Substitutions in a nanobody against a Maribacter STAS/SEC14 domain protein

The surface covered by the nanobody consisted mainly of two helical stretches and neighboring loops of the target, a STAS/SEC14 domain-containing protein from Maribacter sp.

Target sequence: MSIAIKHKVFKDFLRVEFKGKRTPGEELEEGIAAWKQVADMARNTNLNRIMVVSRVKGRLPAESAFNITQSLDIIGWQVDFIIAGVVPDKIAFTNLSIFETIMQNLGYEGKIFEQEGDAKKWLLSI

Starting nanobody: QVQLQESGGGLVQAGGSLRLSCAASGSTEDLVVAGWYRQAPGKQREFVAISFGDNTHSAGSVKGRFTISRDNAKNTVYLQMNSLEPEDTAVYYCNVPAGKRFYWGQGTQVTVSA

Modelled complex:
Amino acid sequence: MSIAIKHKVFKDFLRVEFKGKRTPGEELEEGIAAWKQVADMARNTNLNRIMVVSRVKGRLPAESAFNITQSLDIIGWQVDFIIAGVVPDKIAFTNLSIFETIMQNLGYEGKIFEQEGDAKKWLLSI
Amino acid sequence: QVQLQESGGGLVQAGGSLRLSCAASGSTEDLVVAGWYRQAPGKQREFVAISFGDNTHSAGSVKGRFTISRDNAKNTVYLQMNSLEPEDTAVYYCNVPAGKRFYWGQGTQVTVSA
């Protein structure tokens, strides 16, 4: 897997960090696999507040992002999950904002941020 | 609670054009995200195009030939299909996200003859 995942369990939220580089042509499959691991971790720890820090290099095609959100049932994304995405790189932030738009239109609580401090404050205030 | 109705499909010769429409009803909110997929006989459903906010994206196989657009006053999403090729023959479906799910239309058949 070209995307490495590490996590830390806090009392009130799960922190997950993605690192590595997307494989061109495999962005959909890699994305589904990565988000399935996040959903599994959240479920196994009984935490529904999730922070995901993304340091992944390489552009996510809009097609792949849309198809990933079509796969939330396979991913195991729970209806009560609240997600704060942290994307420090400004170009990547713009690229990944499609996820925020789609997830909010689906009715999930989710938002992306450039700074981890802002994300944590939002995630714990909800 | 969202219903989607596709129209505009039909038979067209290669090189021709069609405009598909997808009318949304049962929602009081503007369409912000909408997409088109297609399924040819014996193949899996595949992505064609998405509109999200002020942005659009089309699959590589239709890039430059197909354009997605929205008219929120009519709660309608369009797919303008130009320079049609026989391999574009498929049932075309629109979908939108709402209420923790994606809603799909019934599909409209597009048939491109050589």

One helical stretch presented the target's Ala62, Glu63, Phe66, Asn67, Thr69 and Gln70, and the other Ile98, Thr101, Ile102, Asn105 and Leu106. Loop residues Val79, Gly107 and Tyr108 lay at the edge. Numbering is sequential along each chain and follows no antibody scheme.

All structures and binding changes here came from computer prediction, and none was measured. A script chose the substitutions, always in the binder, and each candidate was built on and compared with the best design so far, the incumbent.

Candidate 1. Lys100Arg changed a CDR3 residue that lay against the target's Val79, Gly107 and Tyr108 and shared a backbone hydrogen bond with Leu106. The candidate underperformed in silico. Arginine kept those contacts and added hydrogen bonds to the backbone of Leu106 and Gly107. However, the binder's Val32 and Pro97 stopped packing against the target's Asn105, although Pro97 gained a backbone hydrogen bond to it. The lost packing may have outweighed the gains.

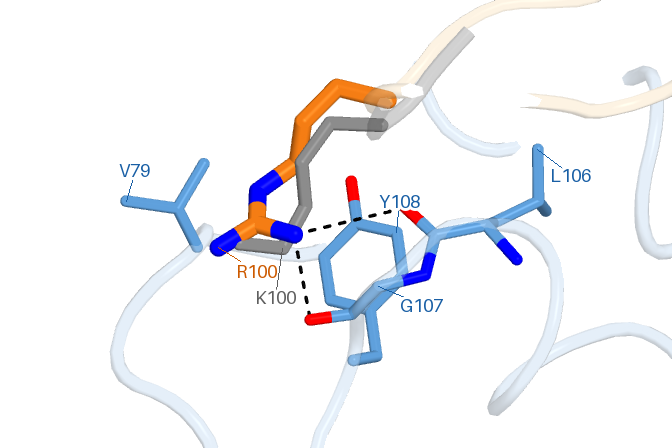
Lys100Arg beside target Val79, Leu106, Gly107 and Tyr108, with the old side chain gray, the new one orange and target residues blue. In every panel, a dashed line is a polar contact in that particular model; a bond that most other predictions lack is treated as absent in the text.

Candidate 2. Val33Ala shortened a CDR1 side chain that rested on the target's Thr101, Ile102 and Asn105. It was predicted to be strongly deleterious, and the complex could not be modelled reliably. A lone methyl group probably left too much of this helix face uncovered.

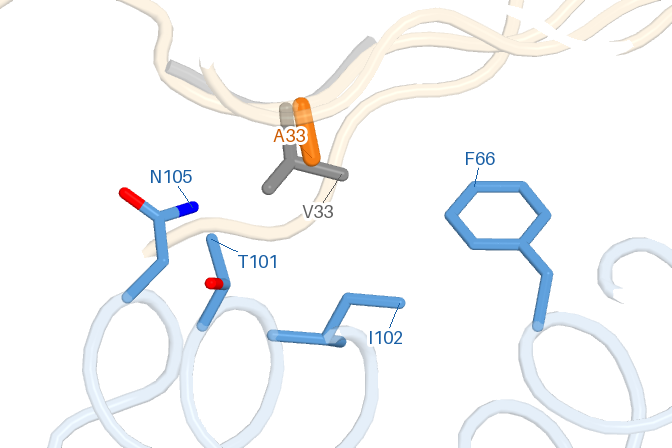
Val33Ala with target Phe66, Thr101, Ile102 and Asn105.

Candidate 3. His57Lys and Pro97Leu came together. His57, in CDR2, had touched the target's Ala62, while Pro97, in CDR3, had lain against Asn105 and Leu106. The pair was computed to be highly unfavorable, with no dependable placement of the binder. Losing proline's rigid ring may have loosened CDR3, but the two effects could not be separated.

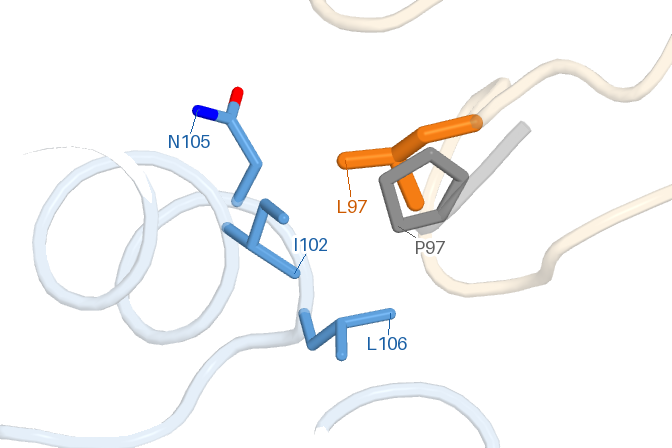
Pro97Leu with target Ile102, Asn105 and Leu106.

Candidate 4. Val32Lys in CDR1 and Pro97Gln in CDR3 replaced residues that both met the target's Asn105, with Pro97 also reaching Leu106. This candidate underperformed badly in silico, and its binding mode was uncertain. Long, flexible, polar side chains may have been poor replacements for compact nonpolar ones at either position.

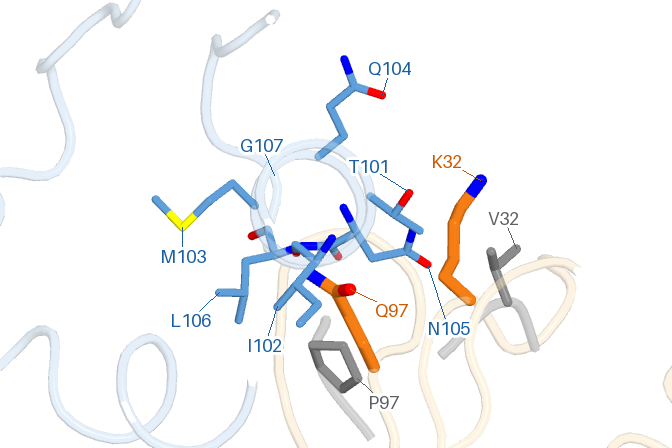
Pro97Gln and Val32Lys, laid onto the earlier pose, with target residues Thr101 through Gly107.

Candidate 5. Ile50Arg in CDR2 was combined with Phe102Arg in CDR3. Both original residues contacted the target's Phe66, and the phenylalanine also covered Thr69, Gln70 and Leu106. The prediction was sharply unfavorable and gave no trustworthy complex. Burying charged groups against a largely nonpolar patch was a likely cost.

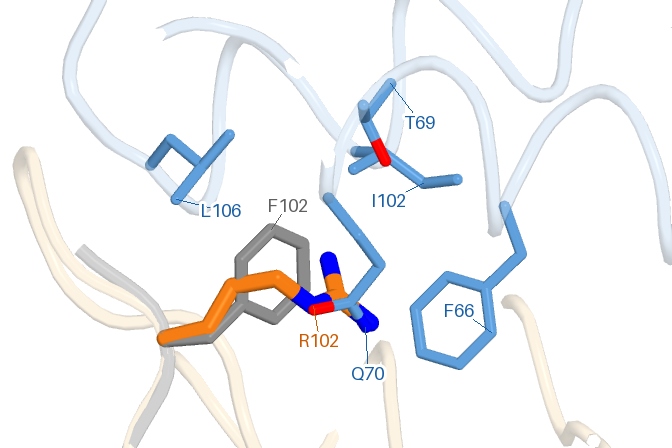
Phe102Arg, laid onto the earlier pose, with target Phe66, Thr69, Gln70, Ile102 and Leu106.

Candidate 6. Gly35Glu added a side chain at a CDR1 position that only grazed the target's Phe66. It was predicted to be severely deleterious, and no reliable arrangement emerged. Glycine may have left room for the target's aromatic ring, where a carboxylate would be both crowded and poorly solvated.

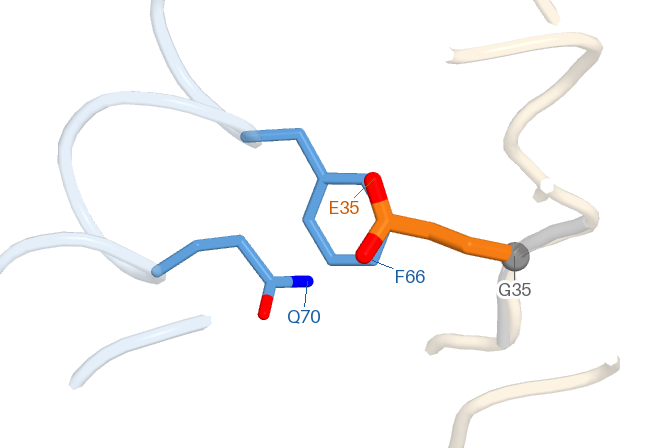
Gly35Glu, laid onto the earlier pose, with target Phe66 and Gln70.

Candidate 7. Val33Trp enlarged the CDR1 residue facing the target's Thr101, Ile102 and Asn105. The incumbent far outperformed it in silico, and the binder's position became uncertain. Together with the alanine result, this suggested a space suited to a medium-sized side chain.

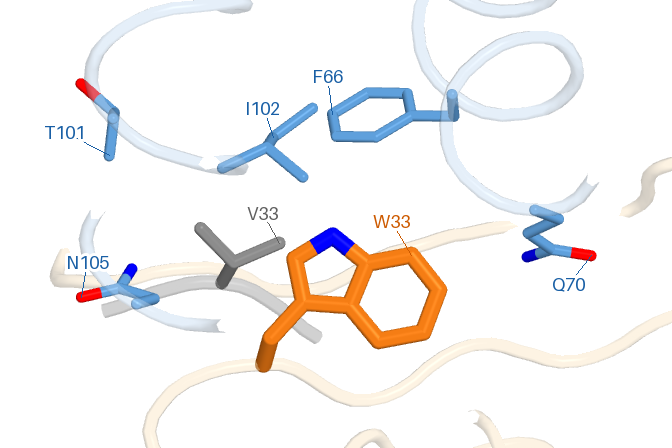
Val33Trp with target Phe66, Gln70, Thr101, Ile102 and Asn105.

Candidate 8. Ile50Pro replaced the CDR2 isoleucine that leaned on the target's Phe66. It was computed to be favorable and became the incumbent. Proline met the target's Ala62 instead. The binder's Val33 gained Phe66 and Ile98, its Val32 gained Thr101, both left Asn105, and its Tyr37 lost contact with Phe66. The compact ring apparently let the binder reseat, bringing Val33 onto more hydrophobic surface.

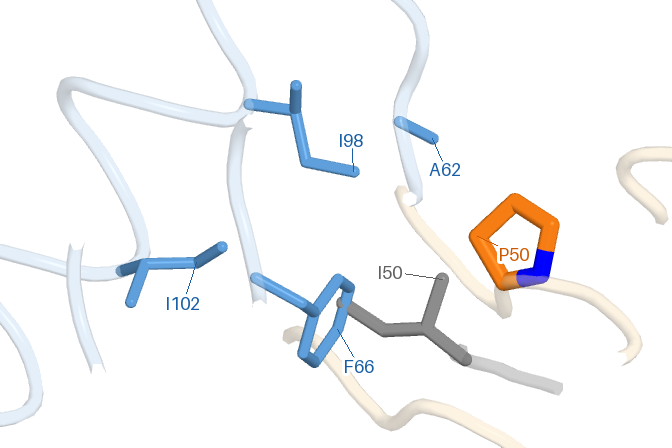
Ile50Pro with target Ala62, Phe66, Ile98 and Ile102.

Candidate 9. His57Asp altered a CDR2 residue that by now had no consistent contact with the target. The candidate outperformed the incumbent in silico and replaced it. Aspartate formed a salt bridge with the target's Arg59, nestled against Pro61 and Ala62, and hydrogen-bonded to the Ala62 backbone. A short acidic side chain plausibly suited this spot, where a positive charge lay near the start of a helix.

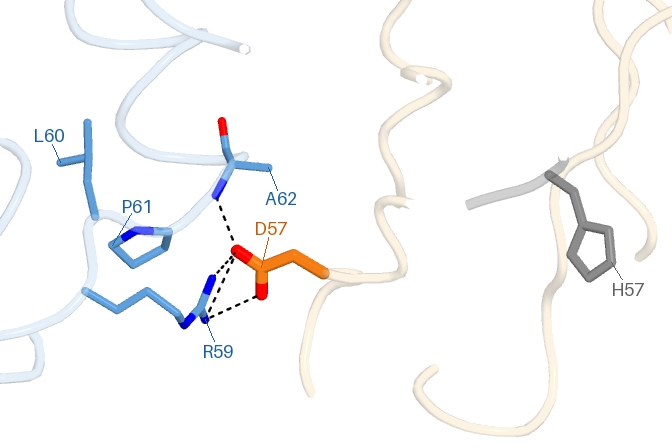
His57Asp, with the old binder laid onto the new pose, beside target Arg59, Leu60, Pro61 and Ala62.

Candidate 10. Phe52Leu in CDR2 accompanied Pro97Asp in CDR3. Phe52 had covered the target's Ser97, Ile98 and Thr101, and Pro97 had covered Ile102, Asn105 and Leu106. The combination was predicted to be strongly deleterious, leaving no credible complex. Reduced coverage of Ile98 or a charge beside Ile102 and Leu106 could each have contributed.

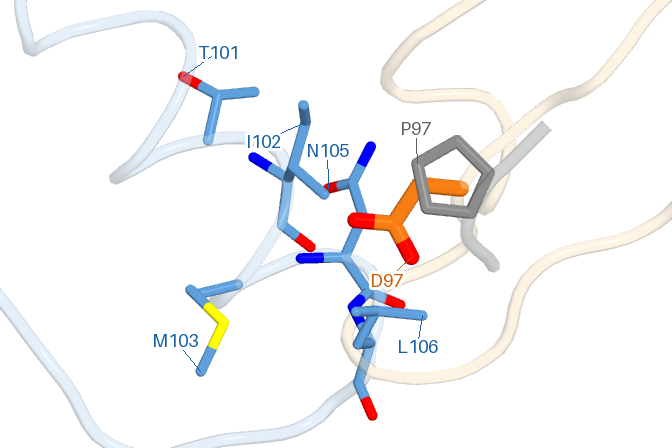
Pro97Asp, laid onto the earlier pose, with target Thr101, Ile102, Met103, Asn105 and Leu106.

Candidate 11. Gly35Asp and Gly99Pro replaced the CDR1 glycine that brushed the target's Phe66 and the CDR3 glycine whose backbone hydrogen-bonded to that of Asn105. The result was computed to be very unfavorable. The binder adopted a different pose, with Asp35 against the target's Pro61 and Ala62 and hydrogen-bonded to the latter's backbone, while Pro99 only skimmed Phe66, Ile102 and Asn105. Proline lacks an amide hydrogen and an acid at position 35 had already fared poorly, so either substitution might have displaced the binder.

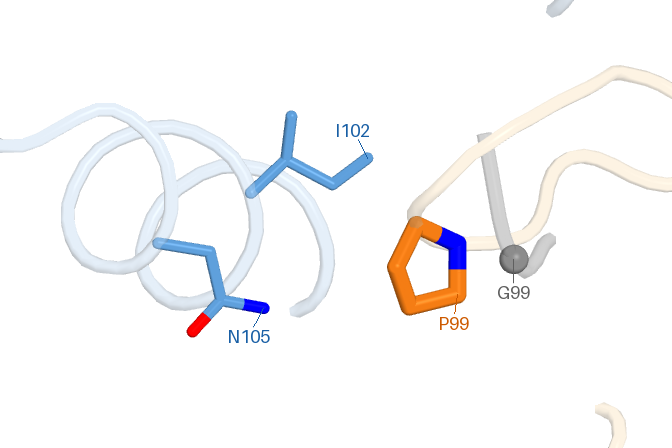
Gly99Pro, with the old binder laid onto the new pose, beside target Ile102 and Asn105.

Candidate 12. Asp57Asn neutralized the CDR2 residue that paired with the target's Arg59, touched Pro61 and Ala62, and bonded to the Ala62 backbone. It underperformed in silico. Asparagine made only glancing contact with Arg59 and Ala62. Since the two side chains are nearly the same shape, the charge was probably what mattered.

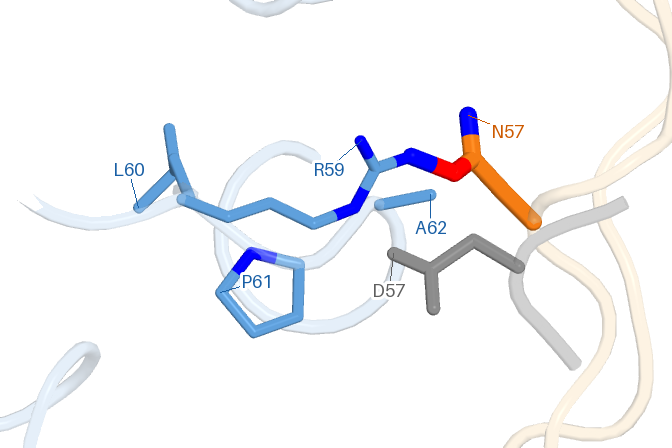
Asp57Asn with target Arg59, Leu60, Pro61 and Ala62.

Candidate 13. Val33Met in CDR1 was paired with Lys100Leu in CDR3. Val33 had sat among the target's Phe66, Ile98, Thr101 and Ile102, while Lys100 held only its backbone hydrogen bond with Leu106. The pair was predicted to be deleterious. Methionine kept valine's partners, and leucine kept the backbone bond while adding contact with the target's Val79 and Tyr108. These contacts did not explain the decline.

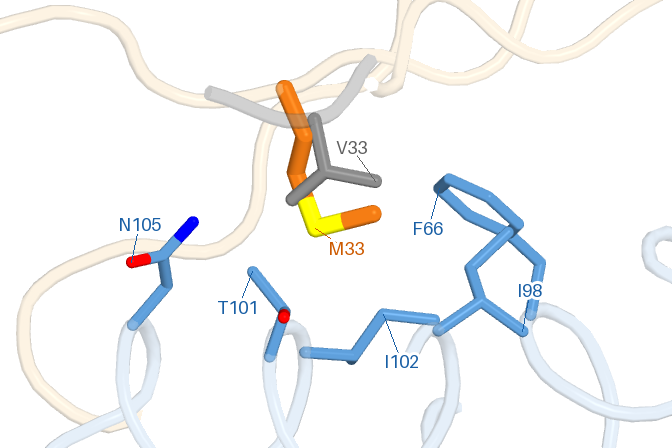
Val33Met with target Phe66, Ile98, Thr101, Ile102 and Asn105.

Candidate 14. Asn95Val and Lys100Arg were both in CDR3, where Asn95 had hydrogen-bonded to the target's Gln70 and Lys100 to the Leu106 backbone. The pair was predicted to be beneficial, and both were carried forward. Valine lay against the target's Phe66. Arginine kept the backbone bond, reached Val79, Gly107 and Tyr108, and added hydrogen bonds to the Leu106 and Gly107 backbone. The binder's Asp57 lost contact with Pro61. Lys100Arg alone had underperformed in the starting design, so the gain could have reflected valine's nonpolar contact, a changed setting for arginine, or both.

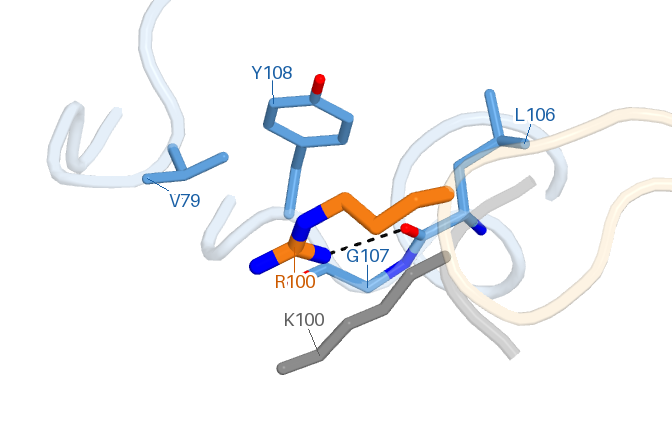
Lys100Arg with target Val79, Leu106, Gly107 and Tyr108.

Candidate 15. Ala34Gly removed a methyl group from a CDR1 residue in marginal contact with the target's Phe66. The computed effect was large and unfavorable. Glycine remained just as marginal, but the binder's Val95 lost its contact with Phe66. Alanine may have supported the local fold that positioned its neighbors.

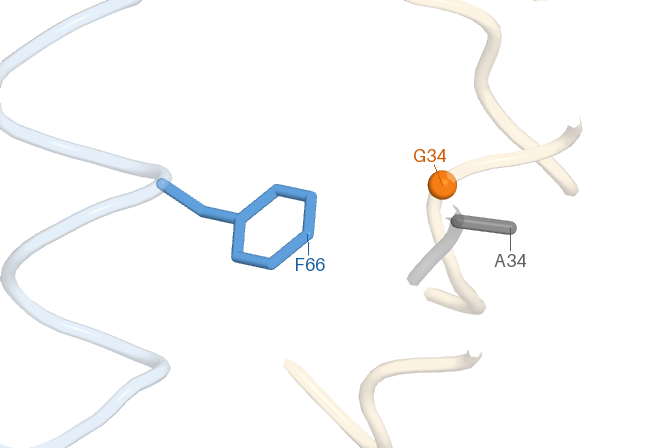
Ala34Gly with target Phe66.

Candidate 16. Pro50Ile restored the original CDR2 residue, alongside Pro97Leu in CDR3. Pro50 had touched the target's Ala62, and Pro97 its Ile102, Asn105 and Leu106. The candidate underperformed by a wide margin in silico. Ile50 and the binder's Tyr37 regained Phe66, but Leu97 retained only Asn105. The binder's Val33 lost Thr101, its Phe47 lost Ala62, and its Tyr37 lost a hydrogen bond to Gln70. Both substitutions may have disturbed how the binder sat.

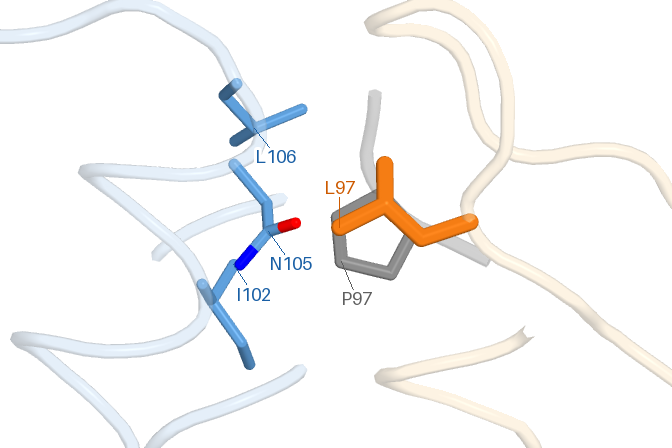
Pro97Leu with target Ile102, Asn105 and Leu106.

Candidate 17. Asp57Ser in CDR2 came with Phe102Asp in CDR3. Asp57 had engaged the target's Arg59 and Ala62, and Phe102 had spanned Phe66, Thr69, Gln70, Ile102 and Leu106. The pair was predicted to be highly deleterious, and the complex was not dependably modelled. Removing the salt bridge and putting a charge against hydrophobic residues were both plausible causes.

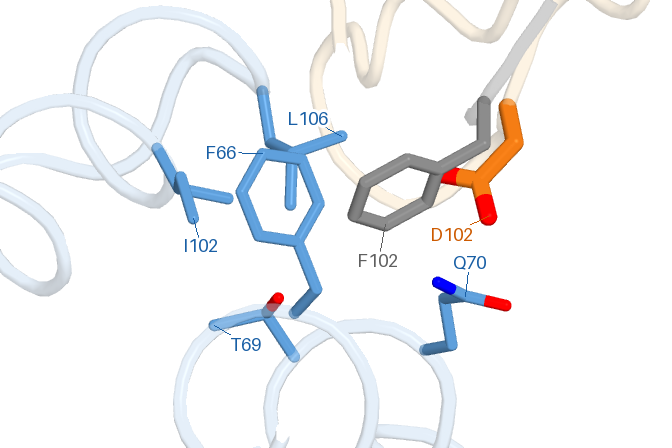
Phe102Asp, laid onto the earlier pose, with target Phe66, Thr69, Gln70, Ile102 and Leu106.

Candidate 18. Pro97Arg changed only the CDR3 proline resting on the target's Ile102, Asn105 and Leu106. It was computed to be strongly unfavorable, with no reliable binding mode. This isolated a cost that the earlier pairs had only suggested. Since even the leucine candidates fared badly, proline's shape and backbone restraint probably mattered beyond its nonpolar character.

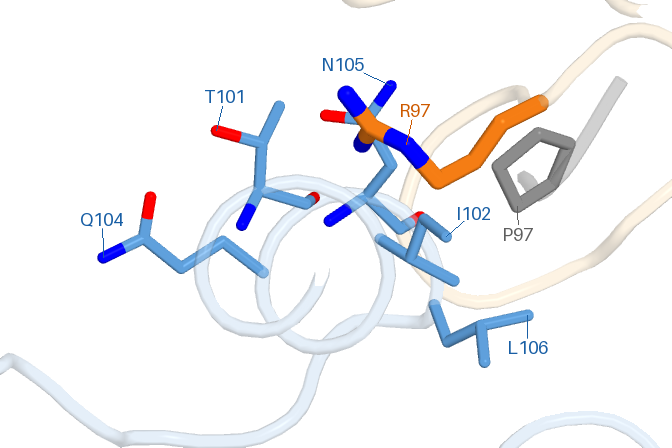
Pro97Arg, laid onto the earlier pose, with target Thr101, Ile102, Gln104, Asn105 and Leu106.

Candidate 19. Arg101Thr and Phe102Trp altered adjacent CDR3 residues. The arginine had scarcely reached the target's Leu106, while the phenylalanine covered Phe66, Thr69, Gln70, Ile102 and Leu106. The pair was predicted to be neutral and was not kept. Threonine stayed peripheral. Tryptophan preserved the contacts and hydrogen-bonded to the target's Thr69 backbone, and the binder's Tyr37 and Pro50 gained Phe66. The site seemed to accept a larger aromatic ring, though the added contacts brought no evident benefit.

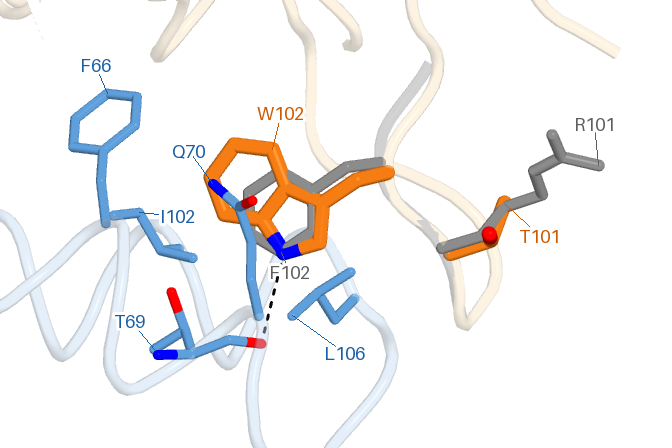
Phe102Trp and Arg101Thr with target Phe66, Thr69, Gln70, Ile102 and Leu106.

The best design overall was candidate 14, carrying Ile50Pro, His57Asp, Asn95Val and Lys100Arg. It far outperformed the starting nanobody in silico, and its interface was predicted with confidence.

Final nanobody: QVQLQESGGGLVQAGGSLRLSCAASGSTEDLVVAGWYRQAPGKQREFVAPSFGDNTDSAGSVKGRFTISRDNAKNTVYLQMNSLEPEDTAVYYCVVPAGRRFYWGQGTQVTVSA

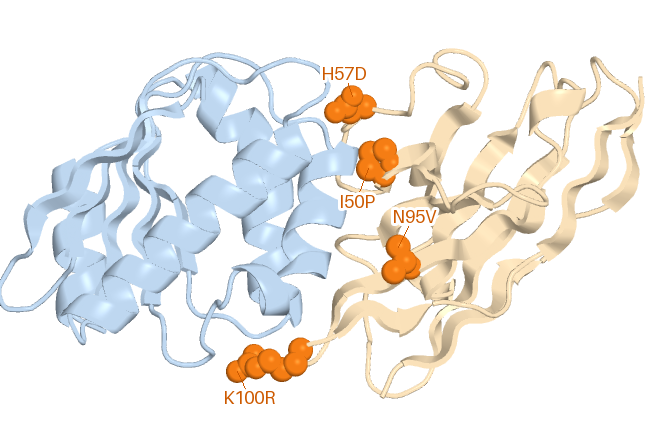
The final complex, with the target pale blue, the binder pale orange and the side chains that differ from the start as orange spheres.

The predictions favored nonpolar coverage of the target's Phe66, Ile98, Ile102 and Leu106. On the binder, this meant a medium-sized hydrophobic residue at 33, an aromatic ring at 102, and prolines at 50 and 97. Phe47, Phe52 and Val95 completed the coverage, although none was varied alone. Polar contacts lay around this core: an acid at binder position 57 for the target's Arg59, the binder's Tyr37 for Asn67 and Gln70, and the backbone of binder residues 99 and 100 for that of Asn105 and Leu106. Arginine at 100 was part of an improvement only alongside Val95 in the reseated binder.

The predictions disfavored charges facing the hydrophobic core, very small or very large residues at binder position 33, and the loss of Pro97 or of the charge at 57. They also favored leaving the binder's Ala34 and Gly35 alone, despite how little either touched the target.